Antibody Fv design against an archaeal ribose-5-phosphate isomerase

The target is ribose-5-phosphate isomerase from Archaea: MEKEVSTIFLASDHAGFALKEKIKDYLILKGYTIFDFGPFKFNKDDDYSDYAFNVAEKVVKSKDCLGVLICGSAAGMCIAANKVSGARAIAAYDSCISKLAREYNNANILCLSSRFISEDKNKKILDAFLKARFSNAERHKRRINKIEVYEKKHG

The starting Fv, with heavy (H:) and light (L:) chains each numbered sequentially: VH: QVQLQQSGAELVRAGSSVKMSCKASGYTFTRYYINWVKQRPGQGLEWIGYINPRYGTTSYNEKFKGKTTLTVDRSSSTAYMQLRSLTSEDAAVYFCARPHEIHGSPPGLELGSWGQGTTLTVSS VL: DIQMTQTTSSLSASLGDRVTISCRASQDISLRVNWYQQKPDGTVKLLIYYTDNLHSGVPSRFSGSGSGTDYSLTISNLEHEDIATYFCQQGRSSPYTFGGGTKLEIK

The predicted pose of the binder on its target:
């Protein structure tokens, strides 16, 4: 059985800042170790890609961790994070998709929308992501390996 | 503005105990761990332990178990460190510090705010 | 316990120079290193956290790098205010040990 994840790398842009702070409190109460990579105050001029790269780079170099990135739609964070080799980010608007992304695709970064998804629904999406485990089925490992080979060849 | 104001210098007799304080202001005291760090003259920094002000739970460097007790008073937003059975080895500057951000991680990671230090001198 | 070693205890450099301070862990610390500056008056400040993240208010001429067991702090374009002792600290496992420090002097 896969080891339980205990460490979360967290960041947002300005659009996700308020939600990030609430998600941080929530995860701490649930017993996770959190590394918040910012922002630590609202900055309307920040760029989501800087935060996405920072978190994704650390996630791929670390064990027993997952990343959580928050922006307005979640799309920009997801796009940017997936440019980092070994990152498997998913923008999830419901808990079923976030669960399946973990179980089937071994997603290691969850991207949340502050603008389109309520705080309570985002917490459910997050819980489903964190509670799920990669299935380790051979067909899923094979498919993920094709992505990894592609990244090395074109990276 | 985050501030950690430590109590003044102490001159204490060997064999006795001392209790020093770290008063926090500019933030919600119960949301951040308080770490304590020792620095003997001409030497580096040594992590003593931390306390979670919300629950009073502690974690100590094994070297300092039995020597130190960390406590808090939530009503005054003050953390305390008591050292017992003082010897010359305990003469040092002691810092309190808190992480720069809220997290459930071990508080020895990113100590963004430091007190000014309390100098302890031990007399024979 | 994880031992943090800063082999250079003292370093002398000129204004405007670029210096690199090294720190080695006795085992893999998975990027969990912080860097602190202690001024001559005893004041301690966080510079870099989690290997390469600059703490708020720290000049961009400070940077961090490394992986595994080997980490470094780089100071570009040295200024007089950089006279200080620099400590690394691992955050991987308790006790959260510091390196022995590297004292930087401007000649």
């Amino acid at each position: 059985m896969e080891k339980e994840v205990s460490t979360i790398f967290l960041a947002s842009d300005h659009a996700g800042f308020a939600l990030k702070e609430k998600i941080k409190d929530y995860l701490i109460l649930k017993g996770y170790t959190i590394f918040d990579f910012g922002p630590f105050k609202f900055n309307k001029d920040d760029d989501y890609s800087d935060y996405a790269f920072n978190v994704a780079e650390k996630v791929v170099k670390s064990k027993d961790c997952l990343g959580v990135l928050i922006c307005g739609s979640a799309a920009g964070m997801c796009i940017a994070a997936n440019k980092v080799s070994g990152a498997r980010a998913i923008a999830a608007y419901d808990s079923c998709i976030s669960k399946l992304a973990r179980e089937y695709n071994n997603a290691n970064i969850l991207c949340l929308s502050s603008r389109f998804i309520s705080e309570d629904k985002n917490k459910k999406i997050l819980d489903a992501f964190l509670k799920a485990r990669f299935s380790n089925a051979e067909r899923h490992k094979r498919r993920i390996n094709k992505i990894e080979v592609y990244e090395k060849k074109h990276g | 503005q985050v501030q950690l104001q430590q109590s003044g210098a102490e001159l204490v007799r060997a064999g006795s105990s001392v209790k020093m304080s770290c008063k926090a202001s500019g933030y919600t005291f119960t949301r951040y761990y308080i770490n304590w760090v020792k620095q003997r003259p001409g030497q580096g920094l040594e992590w003593i332990g931390y306390i979670n002000p919300r629950y009073g739970t502690t974690s100590y460097n094994e070297k300092f178990k039995g020597k130190t007790t960390l406590t808090v008073d939530r009503s005054s937003s003050t953390a305390y460190m008591q050292l017992r059975s003082l010897t010359s080895e305990d003469a040092a500057v002691y810092f309190c510090a808190r992480p720069h951000e809220i997290h459930g991680s071990p508080p020895g990671l990113e100590l963004g705010s430091w007190g000014q230090g309390t100098t302890l001198t031990v007399s024979s | 316990d994880i031992q943090m070693t800063q082999t250079t205890s003292s370093l002398s450099a000129s204004l405007g120079d670029r210096v690199t301070i090294s720190c080695r862990a006795s085992q893999d610390i998975s990027l969990r290193v912080n860097w602190y500056q202690q001024k001559p008056d005893g004041t301690v400040k966080l510079l870099i956290y989690y290997t390469d993240n600059l703490h708020s208010g720290v000049p961009s001429r400070f940077s961090g790098s490394g992986s595994g067991t080997d980490y470094s702090l780089t100071i570009s374009n040295l200024e007089h205010e950089d006279i200080a002792t620099y400590f690394c600290q691992q955050g991987r496992s308790s006790p959260y040990t510091f390196g022995g420090g590297t004292k930087l002097e401007i000649k």

All structures and binding effects described here are computed predictions, not measurements.

If the binder takes on H:H103->W, its engagement with the target is predicted to be impaired. The histidine, in CDR-H3, only grazes target I28 and I34, and tryptophan grazes I34 alone, so the larger ring buys no extra packing. The starting design remains the incumbent.

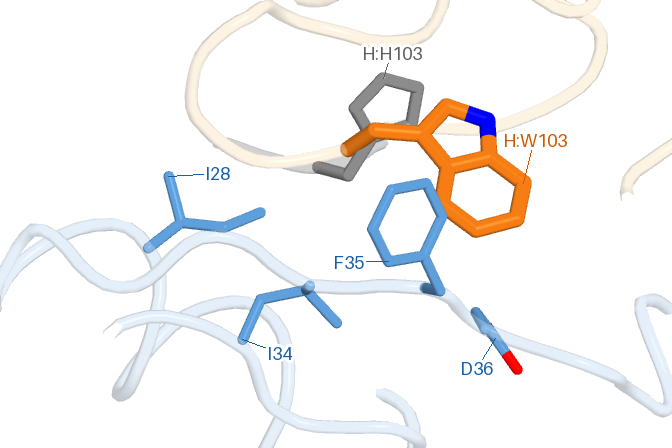
H:H103->W near target I28, I34, F35 and D36, with the old side chain gray, the new one orange and target residues blue. Each close-up shows one of several predicted models, with close polar atoms joined by dashes; only those that persist from model to model count as bonds in the text.

The H:H103->K variant is expected to bind far worse. The histidine's light touch on target I28 and I34 gives way to a complex that cannot be modelled reliably, leaving no new contacts to explain the loss. The swap is dropped.

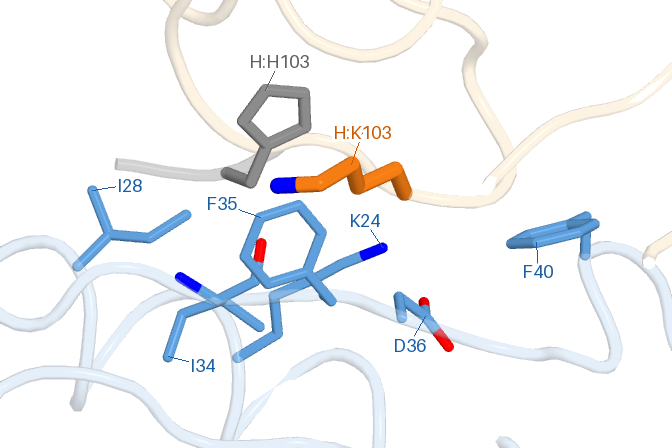
H:H103->K laid onto the incumbent's pose, near target K24, I28 and I34.

What H:P53->S + H:E101->Q + H:E110->D does is boost predicted binding, and this becomes the incumbent. In CDR-H3, H:E101 forms a salt bridge with target K24 but sits close to the acidic E21 and D36. Neutral glutamine instead packs against target D36 and hydrogen-bonds to its backbone. H:E110 loses a faint contact with target F35 on shortening, and position H:53 in CDR-H2 has no stable contact either way. Relief of charge repulsion is a plausible cause, though no swap is tested alone.

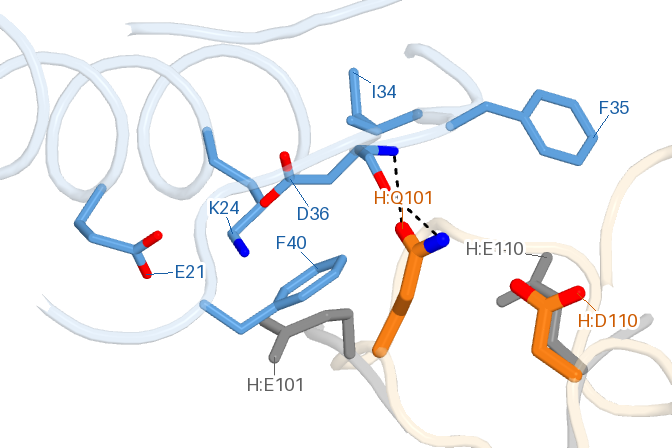
H:E101->Q and H:E110->D with target E21, K24, F35 and D36.

With H:G104->Q + L:L31->P + L:D52->K, engagement is expected to be severely impaired. In the incumbent, H:G104 bonds backbone to backbone with target I34, L:L31 in CDR-L1 lies against target K58 and K61, and L:D52 in CDR-L2 forms a salt bridge with K58. The variant has no dependable pose and is discarded. Lysine facing K58 could be repelled, but any of the swaps may contribute.

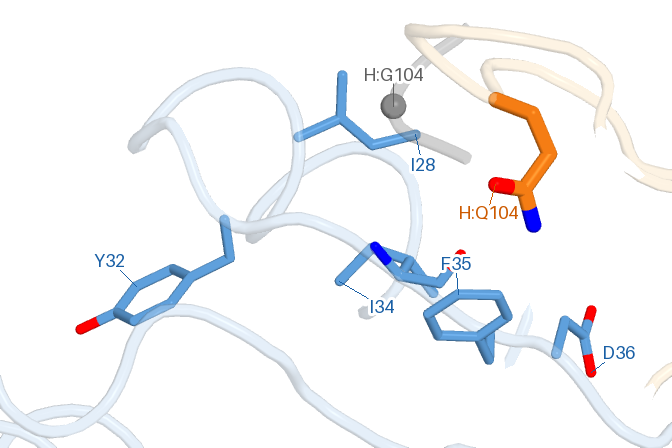
H:G104->Q laid onto the incumbent's pose, near target I28, Y32 and I34.

The H:P106->A variant is predicted to bind better and is carried forward. Proline at this CDR-H3 position rests on target T33 and F35, while alanine keeps only F35 at this step. The contacts do not explain the gain; removing the proline ring may let the loop settle more comfortably.

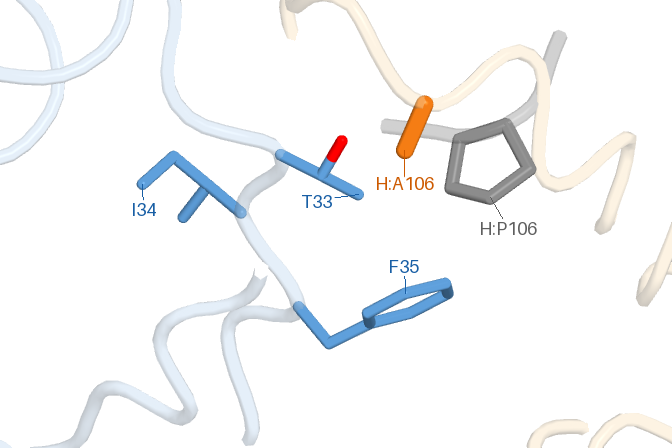
H:P106->A beside target T33, I34 and F35.

What L:D52->P does is sharply reduce predicted binding, so the aspartate stays. Proline cannot form its salt bridge to target K58 and may also distort CDR-L2. With no trustworthy model of the complex, these effects cannot be separated.

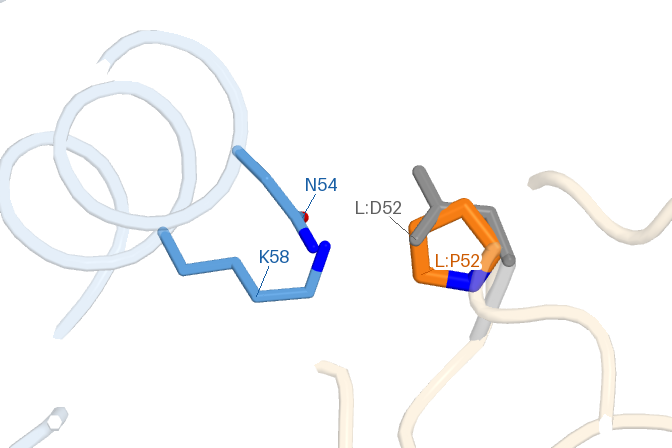
L:D52->P laid onto the incumbent's pose, near target N54 and K58.

If the current incumbent takes on H:H103->W, its modelled engagement is impaired, as in the starting design. This time tryptophan packs against target I28, which histidine only brushes. The added hydrophobic contact apparently does not repay the cost of fitting a bulky ring, and histidine is retained.

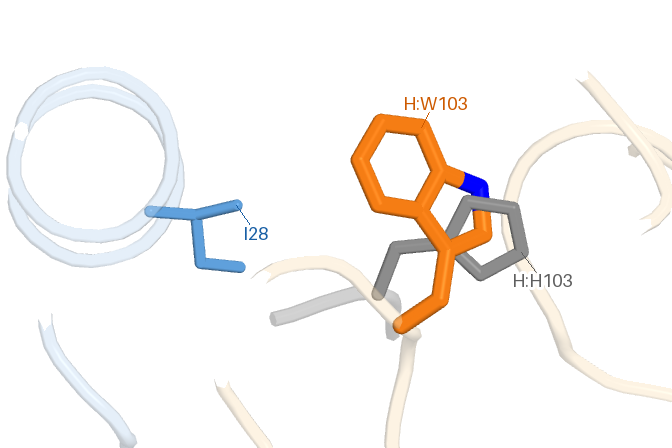
H:H103->W beside target I28.

The H:I102->K variant is computed to bind worse and is set aside. Isoleucine in CDR-H3 lies against K24 and I28 on a target helix, whereas lysine trades that packing for a salt bridge with target D25. Nonpolar contact seems to be worth more here than a charge pair that must compete with water.

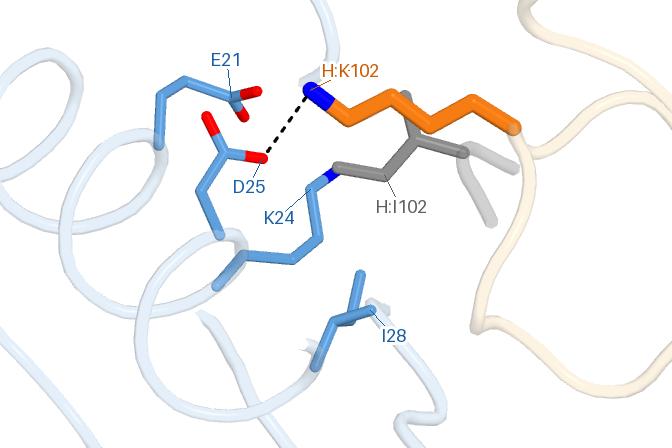
H:I102->K with target E21, K24, D25 and I28.

The effect of H:G104->D is to reduce predicted binding. Glycine now only skims target I28 and Y32, and aspartate presses against I28. A carboxylate is a poor partner for that nonpolar side chain, and the loop may also need glycine's backbone freedom. The incumbent is unchanged.

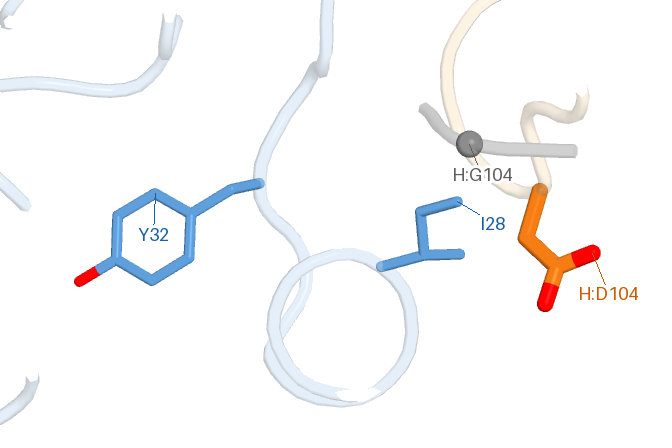
H:G104->D beside target I28 and Y32.

If the binder takes on L:Y50->S, its engagement is expected to be greatly impaired. The CDR-L2 tyrosine sits against target F9, F35, F37 and K58, of which serine reaches only F37. A salt bridge appears between L:D28 and target K63, but it apparently cannot make up for uncovering the aromatic patch. Serine is not kept.

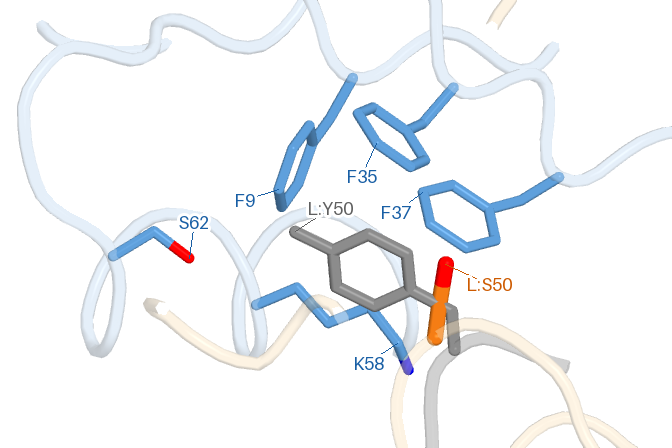
L:Y50->S with target F9, F35, F37 and K58.

The L:Y50->M variant is predicted to bind better and becomes the incumbent. Methionine keeps the tyrosine's contacts with target F9, F35, F37 and K58. Taken with the serine result, this suggests that the site needs nonpolar reach but not necessarily a ring. A flexible side chain may fit the phenylalanines more closely, although the unchanged partners do not establish that.

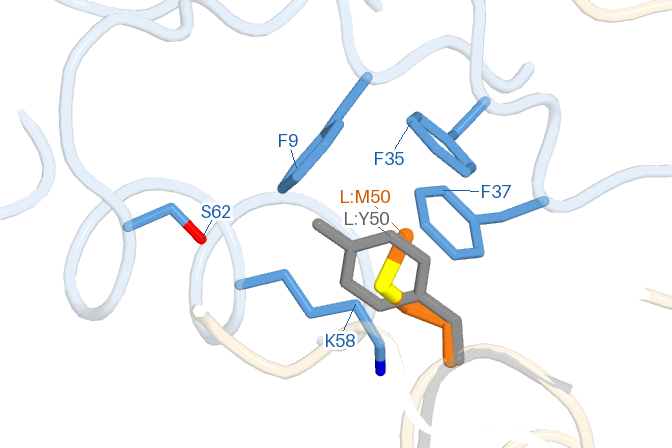
L:Y50->M with target F9, F35, F37 and K58.

What L:Y49->F does is cut predicted binding steeply, so tyrosine stays. Without its hydroxyl, this framework residue moves from target F37 to F40. H:H103, which in the incumbent now hydrogen-bonds to the backbone of target I34 and leans on F35, loses those contacts too. A small chemical change thus seems to shift how the Fv sits, though no contact of the hydroxyl itself explains why.

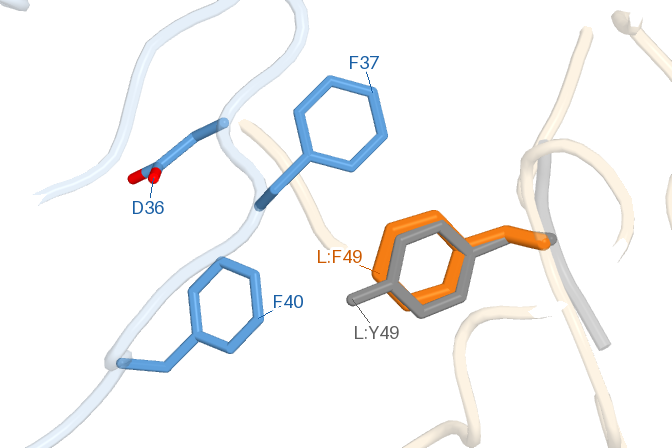
L:Y49->F near target D36, F37 and F40.

With H:I102->V + L:L31->F + L:N53->P, modelled engagement is severely impaired, and the set is dropped. Valine still meets target I28, and phenylalanine still meets target K58 and K61. Proline in CDR-L2 keeps target F37 but loses the asparagine's hydrogen bond to target N54, which bonds to L:D52 instead. H:A106 loses the packing on target T33 that it has in the incumbent, and L:M50 comes off K58. Proline may reshape the loop, but this step does not isolate it.

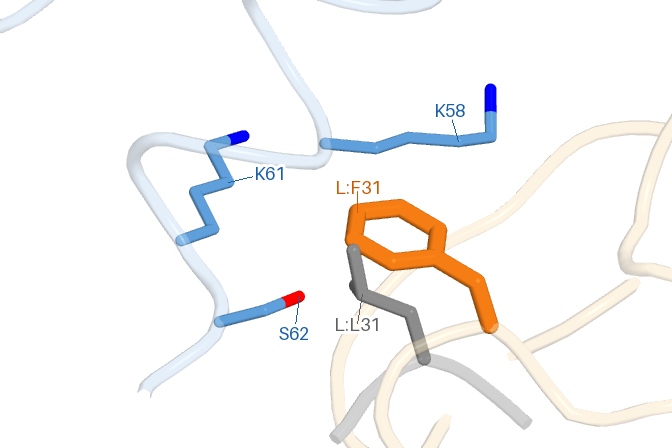
L:L31->F beside target K58, K61 and S62.

The H:H103->L + H:S105->N + L:R32->S variant is expected to bind far worse. Leucine merely brushes target I28, giving up the histidine's hydrogen bonding to I34 and packing on F35. H:S105 skims target G31, Y32 and T33, while its replacement rests on I34. In CDR-L1, serine loses the arginine's faint contacts with target T7, F9, F35 and S62. The lost grip on the target strand is a plausible but unproven cause, and the incumbent stands.

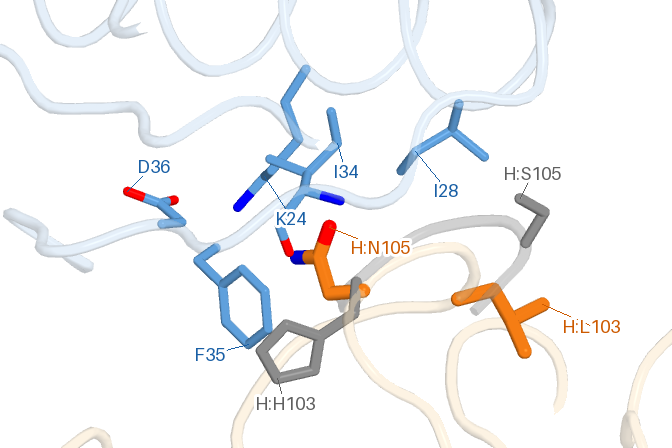
H:S105->N and H:H103->L near target I28, I34 and F35, with the old binder laid onto the new pose.

What H:H103->D + L:Y49->W + L:M50->D does is greatly reduce predicted binding. It replaces the histidine on target I34 and F35, enlarges the ring on F37, and puts a charge where methionine covers F9, F35 and F37. Burying a carboxylate there would probably be costly, but the variant cannot be placed with confidence and the blame cannot be divided. None of the swaps is kept.

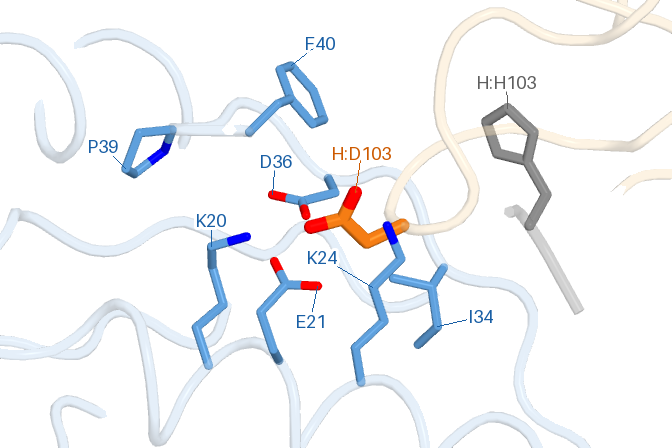
H:H103->D laid onto the incumbent's pose, near target E21, K24, I34 and D36.

If the binder takes on H:H103->F + L:R32->Y + L:D52->L, its engagement is predicted to be heavily impaired. Phenylalanine lacks the polar ring that histidine offers to target I34, and leucine cannot form the salt bridge with target K58, while L:R32 has only marginal contacts to lose. No reliable pose emerges, so these explanations remain inferences. The incumbent is retained.

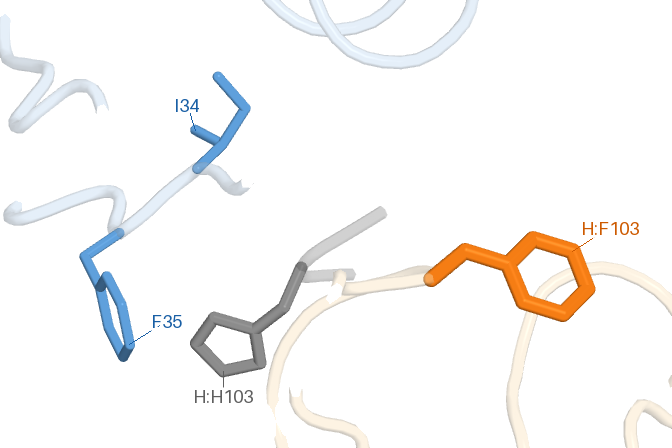
H:H103->F laid onto the incumbent's pose, near target I34 and F35.

The best design carries H:P53->S + H:E101->Q + H:P106->A + H:E110->D + L:Y50->M. Its interface is modelled with confidence, and it is predicted to bind far better than the start.

Its sequence: VH: QVQLQQSGAELVRAGSSVKMSCKASGYTFTRYYINWVKQRPGQGLEWIGYINSRYGTTSYNEKFKGKTTLTVDRSSSTAYMQLRSLTSEDAAVYFCARPHQIHGSAPGLDLGSWGQGTTLTVSS VL: DIQMTQTTSSLSASLGDRVTISCRASQDISLRVNWYQQKPDGTVKLLIYMTDNLHSGVPSRFSGSGSGTDYSLTISNLEHEDIATYFCQQGRSSPYTFGGGTKLEIK

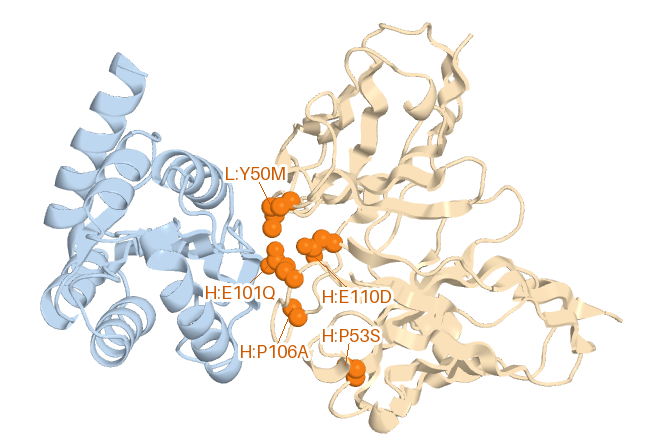
The whole final complex, with the target pale blue, the binder pale orange and side chains that differ from the start as orange spheres.

The predictions favor a binder that covers the target's phenylalanines and hydrogen-bonds to the backbone of its I34 to D36 strand. On the light chain, that means a long nonpolar side chain at L:50 against target F9, F35 and F37, with methionine the best of those tried, along with tyrosine at L:49 and aspartate at L:52 facing target K58. L:L31 on target K58 and K61 and L:N53 on target F37 and N54 complete this side, though neither is varied alone.

In CDR-H3, the favored design has neutral glutamine at H:101 beside target D36, nonpolar isoleucine at H:102 against target I28, histidine at H:103 along target I34, glycine at H:104 and alanine at H:106. H:H100 rests on target F40 and is untested. The predictions argue against charge at H:102 to H:104, extra bulk at H:103, a small polar residue at L:50, removing the hydroxyl at L:49, and proline in CDR-L2.